# Minibinder variants against a LuxR family regulator

The target is a LuxR family two component transcriptional regulator.

Target sequence: MRILLADDAALLREALQALLERMGHEIVASAADATELVARYRALDAAPDLVVTDVRMPPTRTDDGLRAALEIRALAPGQPILALSQYVADRYARDLLTLSDGAVGYLLKERVNRVADFSQAIETVAAGGTVIDPEVTQHLLRQGRPGPLDELSGREREVLELMAEGASNGEIGAKLFISDAAVRKHIGKIFARLGLQPSEENRRVRAILTYLQTR

Starting binder sequence: SRRAKRKRVIDLRRELGDTILVLFLYDLLGPGNFAPDFLDKTIRHYEQTKRRLAEAERAYRAS

All structures and outcomes here are computed predictions, and none has been checked by experiment.

## Round 1: F34V

F34V, in the loop between the binder's helices, makes the modelled interaction much weaker than in the starting design. F34 lies against target A15 and A18, whose small side chains leave room for a ring on the helix surface. Valine is probably too short to cover this patch, although the variant cannot be placed reliably enough to tell. The starting design remains the running best.

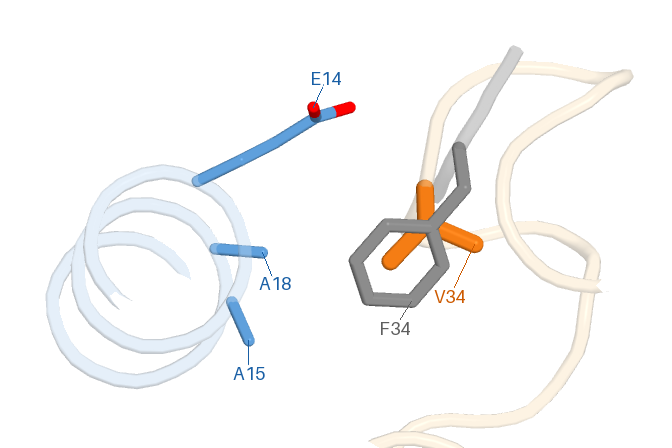
F34V beside target E14, A15 and A18, with the old side chain in gray, the new one in orange and target residues in blue. Each close-up shows one of several predicted models, with close polar atoms joined by dashes; only those that persist from model to model count as bonds in the text.

## Round 2: L29G+T42M

The predicted effect of L29G+T42M is strongly negative, and both edits are dropped. Binder L29, on helix 1, rests on target A18, L19 and R22 and makes a backbone hydrogen bond to R22. Binder T42, on helix 2, only grazes target L11. The variant has no dependable pose. Glycine removes a hydrophobic side chain and tends to loosen helices, making L29G a plausible cause, but neither edit is tested alone.

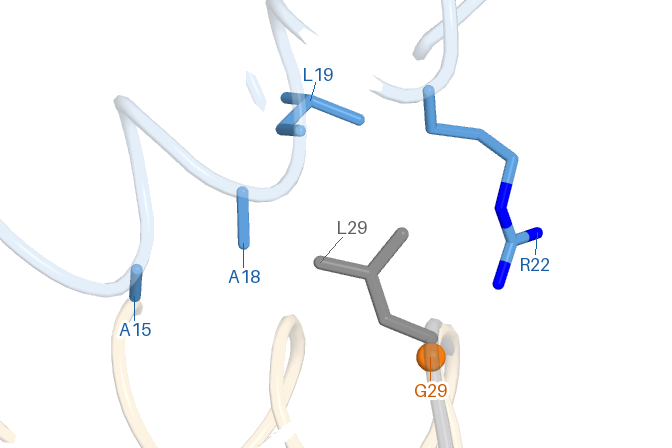
L29G near target A15, A18, L19 and R22, with the variant laid onto the earlier design's pose.

## Round 3: V22A

V22A leaves predicted binding about the same. At this helix 1 position, alanine touches target L11 and L12 just as valine does, so the extra methyl groups seem dispensable. Binder D18 also comes near the like-charged target D54. The running best does not change.

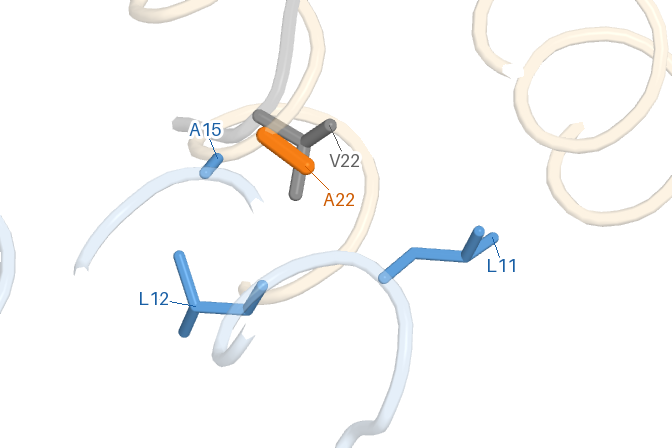
V22A with target L11, L12 and A15.

## Round 4: R14Y

R14Y, on helix 1, is predicted to boost binding greatly. The arginine lies against target loop residues Q86 and Y87. Tyrosine keeps those contacts, adds packing against target R56 and forms a backbone hydrogen bond with Q86. Elsewhere, binder D11 gains a salt bridge to target R56, while binder L25 loses touch with target V112.

A neutral aromatic ring probably suits this site because it can lie beside the target's arginine without charge repulsion. R14Y is carried forward in the new running best.

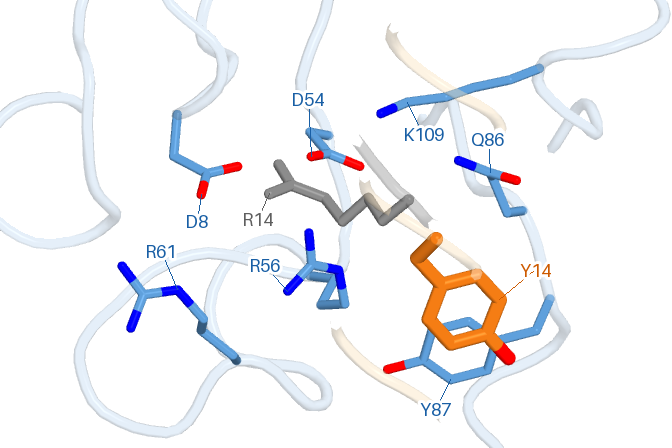
R14Y among target D8, D54, R56, R61, Q86, Y87 and K109.

## Round 5: R3Y+L21G

R3Y+L21G, both on helix 1, ranks far lower than the running best and is discarded. Binder position 3 makes no lasting contact with either side chain. Binder L21 sits against target L12, K109 and V112, and glycine gives all of that up, although binder L25 regains target V112. The lost leucine packing is the likelier cause, but the pair does not isolate it.

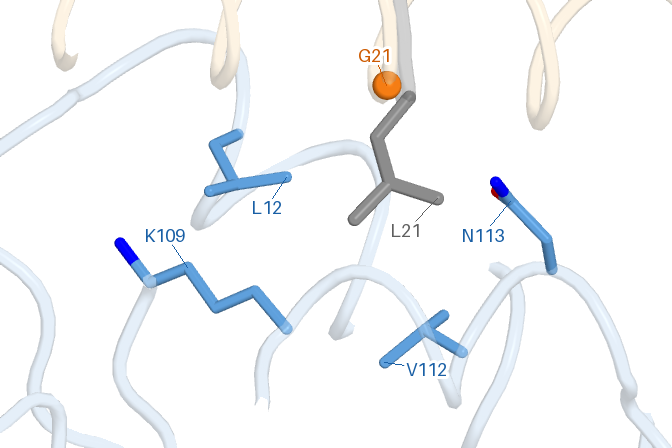
L21G with target L12, K109, V112 and N113.

## Round 6: Y14R+N33Y

With Y14R+N33Y, the modelled interaction gets much weaker. The pose shifts, and binder R14 keeps the tyrosine's contacts but puts a positive charge beside target R56, which loses its salt bridge to binder D11. In the binder's loop, Y33 leans on target A18 and R22, where asparagine only brushed A18. Together with round 4, this points to the return of arginine as the likely cost, leaving the effect of N33Y unknown. Neither edit is kept.

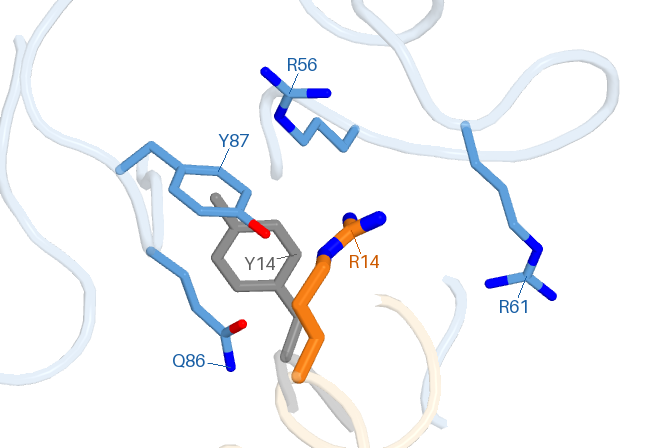
Y14R beside target R56, R61, Q86 and Y87.

## Round 7: V22A+K41R

V22A+K41R is predicted to bind better and becomes the running best. Binder A22 retains the contacts with target L11 and L12. On helix 2, K41 hardly reaches target L11, whereas R41 lies along it and forms a salt bridge with target E14. Binder T42 also settles against L11, and binder D18 meets target A9 while nearing the like-charged target D8.

Since V22A alone made little difference in the starting design, K41R probably supplies the gain. Both edits are carried forward.

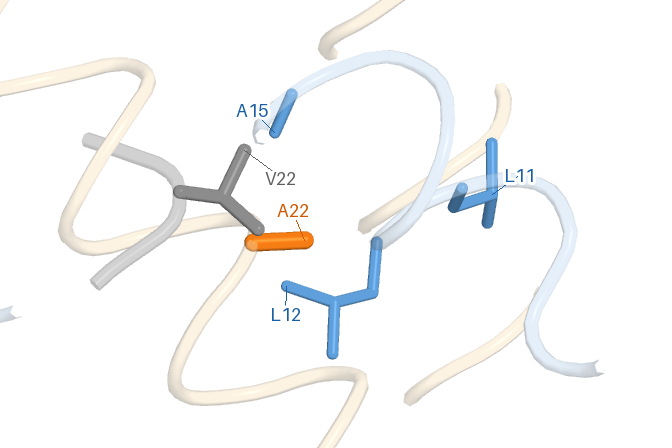
V22A next to target L11, L12 and A15.

## Round 8: R41V

R41V is predicted to diminish binding sharply. Valine still touches target L11 but cannot form the salt bridge to target E14. Hydrophobic contact alone therefore seems insufficient here, while arginine offers both a long stem for packing and a charged tip that reaches the glutamate. The running best keeps R41.

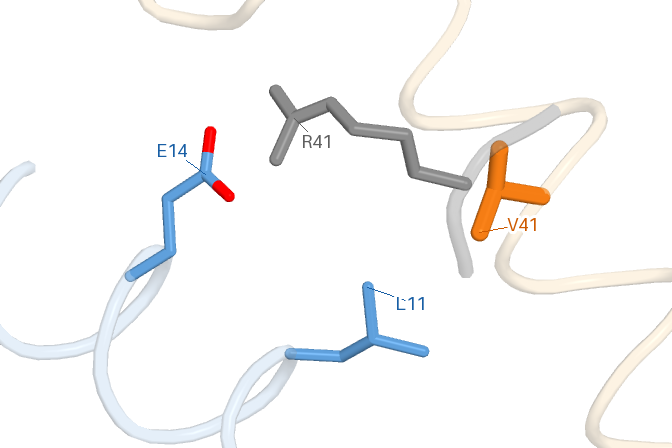
R41V with target L11 and E14.

## Round 9: L25M

L25M, on helix 1, ranks lower and is not adopted. In the running best, L25 nestles against target A15, L16 and V112. Methionine keeps A15 and L16 but trades V112 for target L19, and binder L28 picks up target V115. The flexible, unbranched chain may fill this hydrophobic site less snugly than leucine.

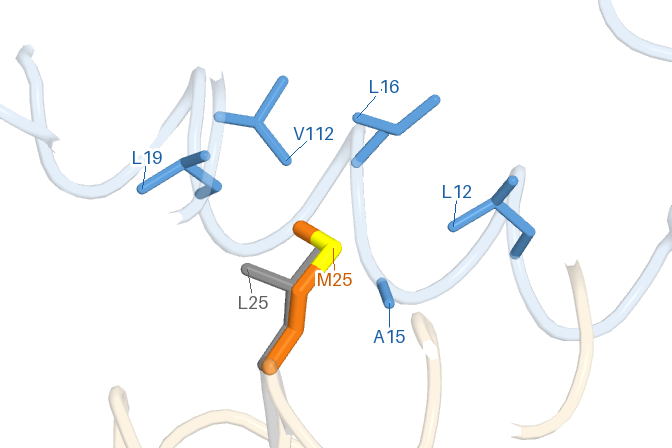
L25M among target L12, A15, L16, L19 and V112.

## Round 10: F24Q

The modelled interaction gets stronger with F24Q, on helix 1. Phenylalanine simply rests against target N113, whereas glutamine forms a hydrogen bond with it. Binder L28 also gains contact with target V115. An amide is plausibly a better partner than a nonpolar ring for the polar asparagine. F24Q joins R14Y, V22A and K41R in the running best.

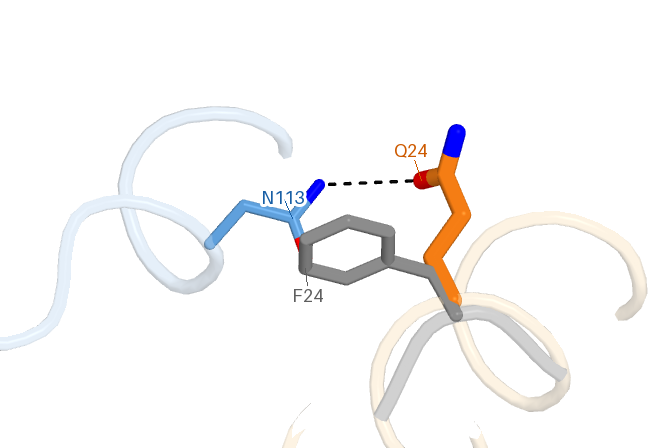
F24Q beside target N113.

## Round 11: K7R+L25I

The predicted effect of K7R+L25I, both on helix 1, is roughly neutral. Binder R7 keeps the lysine's hydrogen bond to the backbone of target T60, and in this model it no longer sits close to the positive target R56. Binder I25 touches target A15, L16 and V112, as leucine does. Both swaps preserve the character of the side chain, and neither is carried forward.

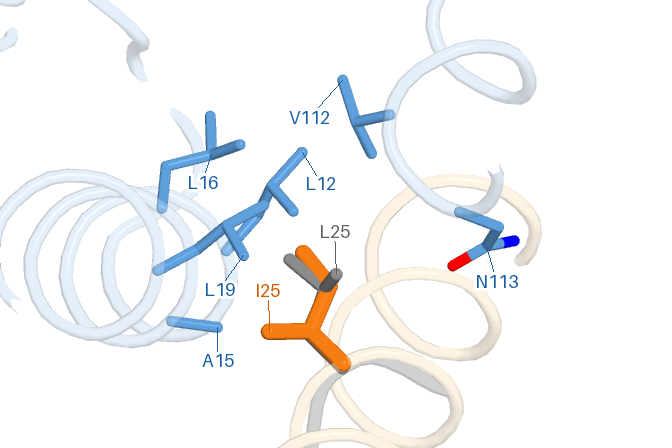
L25I among target L12, A15, L16, L19, V112 and N113, with the old binder laid onto the new pose.

## Round 12: D18Q+Q24R

D18Q+Q24R is predicted to bind worse and is set aside. Binder D18, on helix 1, sits near the acidic target residues D7, D8 and D54, but it also forms a salt bridge with target K109 and a hydrogen bond with target Q86. Glutamine removes the repulsion and keeps the packing against target A9 and L12, while those polar links give way to a hydrogen bond with K109. Binder R24 loses the hydrogen bond to target N113 and scarcely contacts it.

Elsewhere, binder Y14 gains a hydrogen bond to target D54, but binder K7 parts from target T60 and R56, and binder D11 loses its salt bridge. The lost polar links may outweigh the relief from repulsion, though the cost cannot be assigned to either edit.

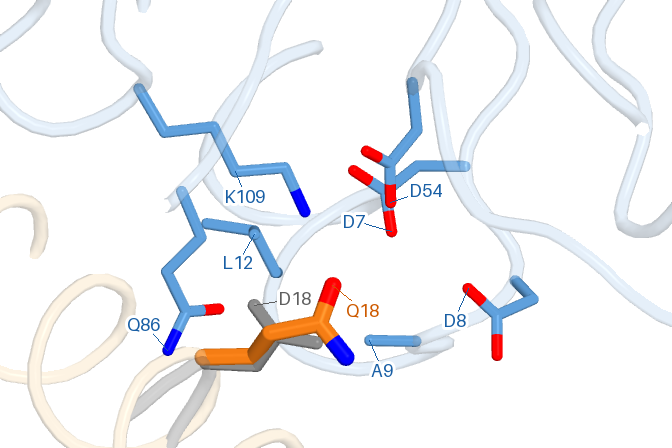
D18Q among target D7, D8, A9, L12, D54, Q86 and K109, with the old binder laid onto the new pose.

## Round 13: L25F

L25F has a strongly negative predicted effect. The ring keeps the leucine's contacts and also reaches target L12 and L19, but binder L21 loses its hold on target V112. Phenylalanine may be too bulky for the site and disturb its neighbour, so touching more of the target need not mean a better fit. The binder keeps L25.

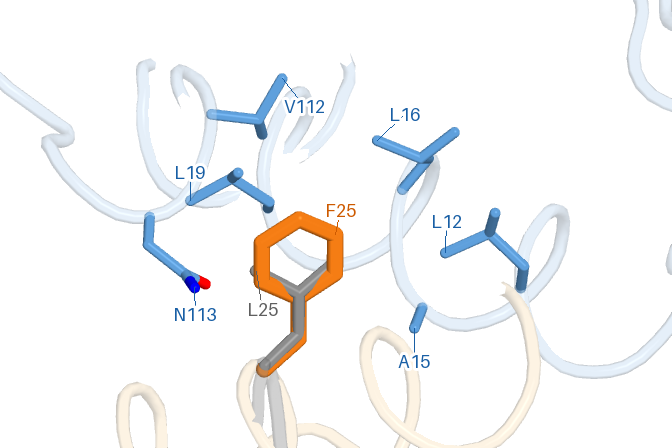
L25F with target L12, A15, L16, L19, V112 and N113, the old binder superposed on the new pose.

## Round 14: F34M+F38K

F34M+F38K ranks far lower, leaving the running best unchanged. In the binder's loop, M34 does not maintain the contacts with target A15 and A18. On helix 2, F38 covers target L11 and E14, whereas K38 only skims E14 despite its opposite charge. Binder A22 and R41 also lose target L11.

New contacts from binder Y26 to target A15 and from the backbone of binder L29 to target R22 do not compensate. The rings together appear to seat the binder on this target helix, but their separate shares are unresolved.

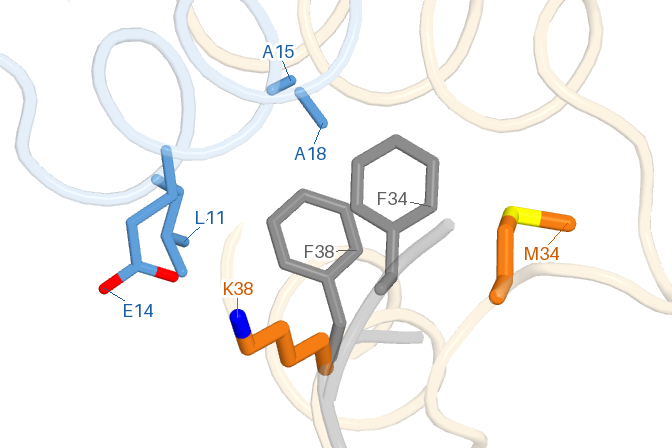
F34M and F38K beside target L11, E14, A15 and A18.

## Round 15: N33V+R41F

N33V+R41F weakens the modelled interaction, and neither edit is kept. Binder position 33 stays at the fringe, with asparagine brushing target A18 and R22 and valine only A18. Binder F41 loses the salt bridge to target E14 and most of the contact with target L11. That fits round 8, although a contribution from N33V cannot be excluded.

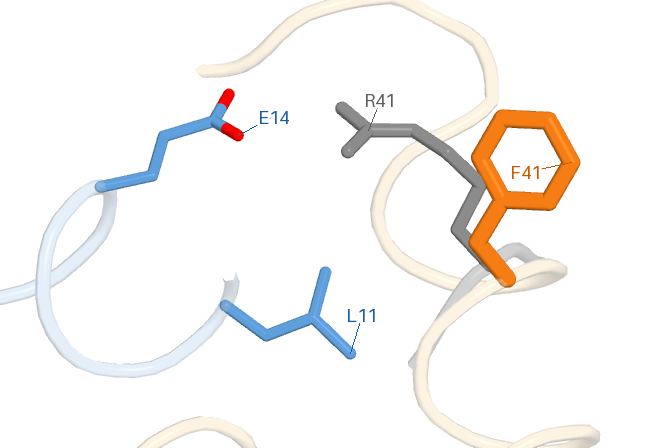
R41F with target L11 and E14.

## Round 16: L25K

L25K is predicted to diminish binding greatly and is rejected. Lysine keeps target A15 and V112, exchanges target L16 for L19 and forms a hydrogen bond with target N113. Binder L21 again loses target V112. The new bond probably cannot repay the cost of bringing a charge into a hydrophobic site.

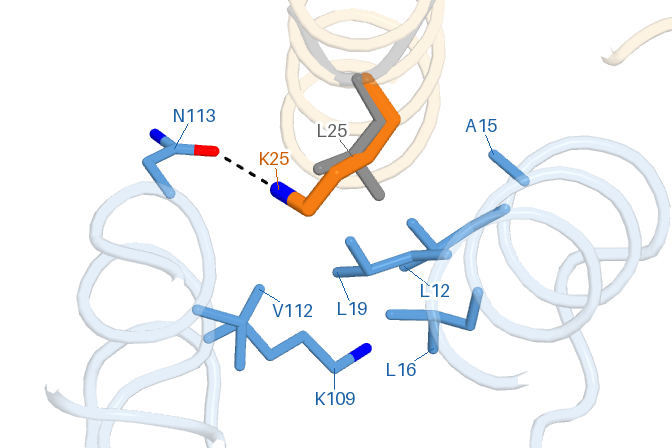
L25K among target L12, A15, L16, L19, K109, V112 and N113.

## Round 17: L25I

On its own, L25I ranks about level with the running best. Isoleucine preserves the contacts with target A15, L16 and V112, and binder D11 additionally touches target R61. Set beside the methionine, phenylalanine and lysine variants, this suggests that the site prefers a branched aliphatic side chain of leucine's size. L25 stays.

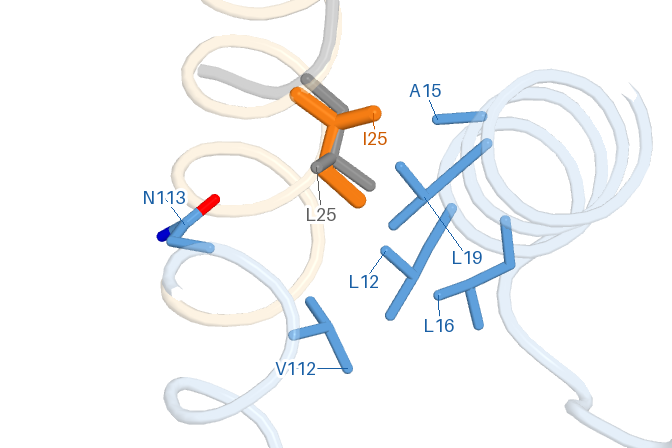
L25I with target L12, A15, L16, L19, V112 and N113.

## Round 18: K7R

K7R alone leaves the modelled interaction essentially unchanged. Either side chain donates a hydrogen bond to the backbone of target T60 and sits near the like-charged target R56, so the separation from R56 seen in round 11 does not recur. The two basic residues seem interchangeable here, and the binder keeps K7.

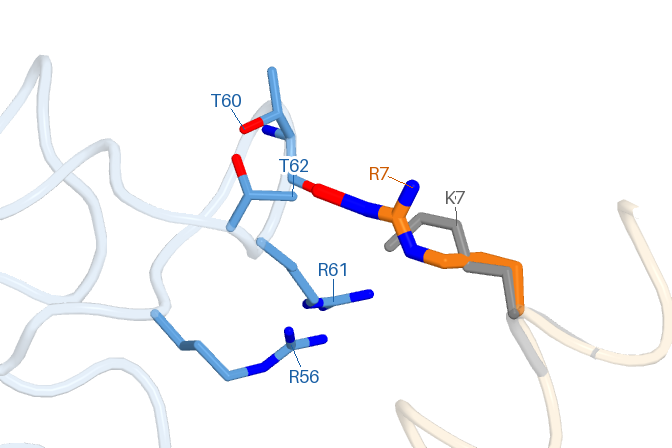
K7R near target R56, T60, R61 and T62, with the old binder laid onto the new pose.

## The final design

The best design overall carries R14Y+V22A+F24Q+K41R. It is predicted to bind far better than the starting design, and its interface is modelled with confidence.

Final binder sequence: SRRAKRKRVIDLRYELGDTILALQLYDLLGPGNFAPDFLDRTIRHYEQTKRRLAEAERAYRAS

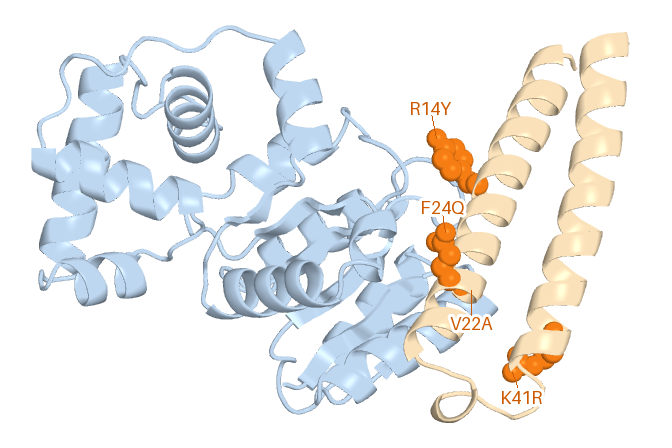
The whole final complex, with the target in pale blue, the binder in pale orange and side chains that differ from the start as orange spheres.

## What this target wants from a binder

The predictions favor a closely fitted hydrophobic face against the target's helices. Binder L21 covers target L12, K109 and V112, and leucine or isoleucine at position 25 fits target A15, L16 and V112. Binder L29, F34 and F38 extend this face along the target helix from L11 to R22, and alanine or valine serves at position 22. The evidence for binder L21, L29 and F38 comes only from paired edits.

Around that face, the models favor matched polar partners: tyrosine at binder position 14 against target R56, Q86 and Y87, glutamine at 24 for target N113, and arginine at 41 for target E14 and L11. The final model also pairs binder D11 with target R56, binder D18 with target K109, and a basic residue at binder position 7 with the backbone of target T60, though the individual worth of these links is untested.

The predictions argue against methionine, phenylalanine or lysine at binder position 25, arginine at 14, valine at 34 and nonpolar replacements at 41. Glycine at 21 or 29 is probably also best avoided. Across these variants, predicted binding follows the fit of a side chain's size and charge to its site more closely than the extent of its contacts.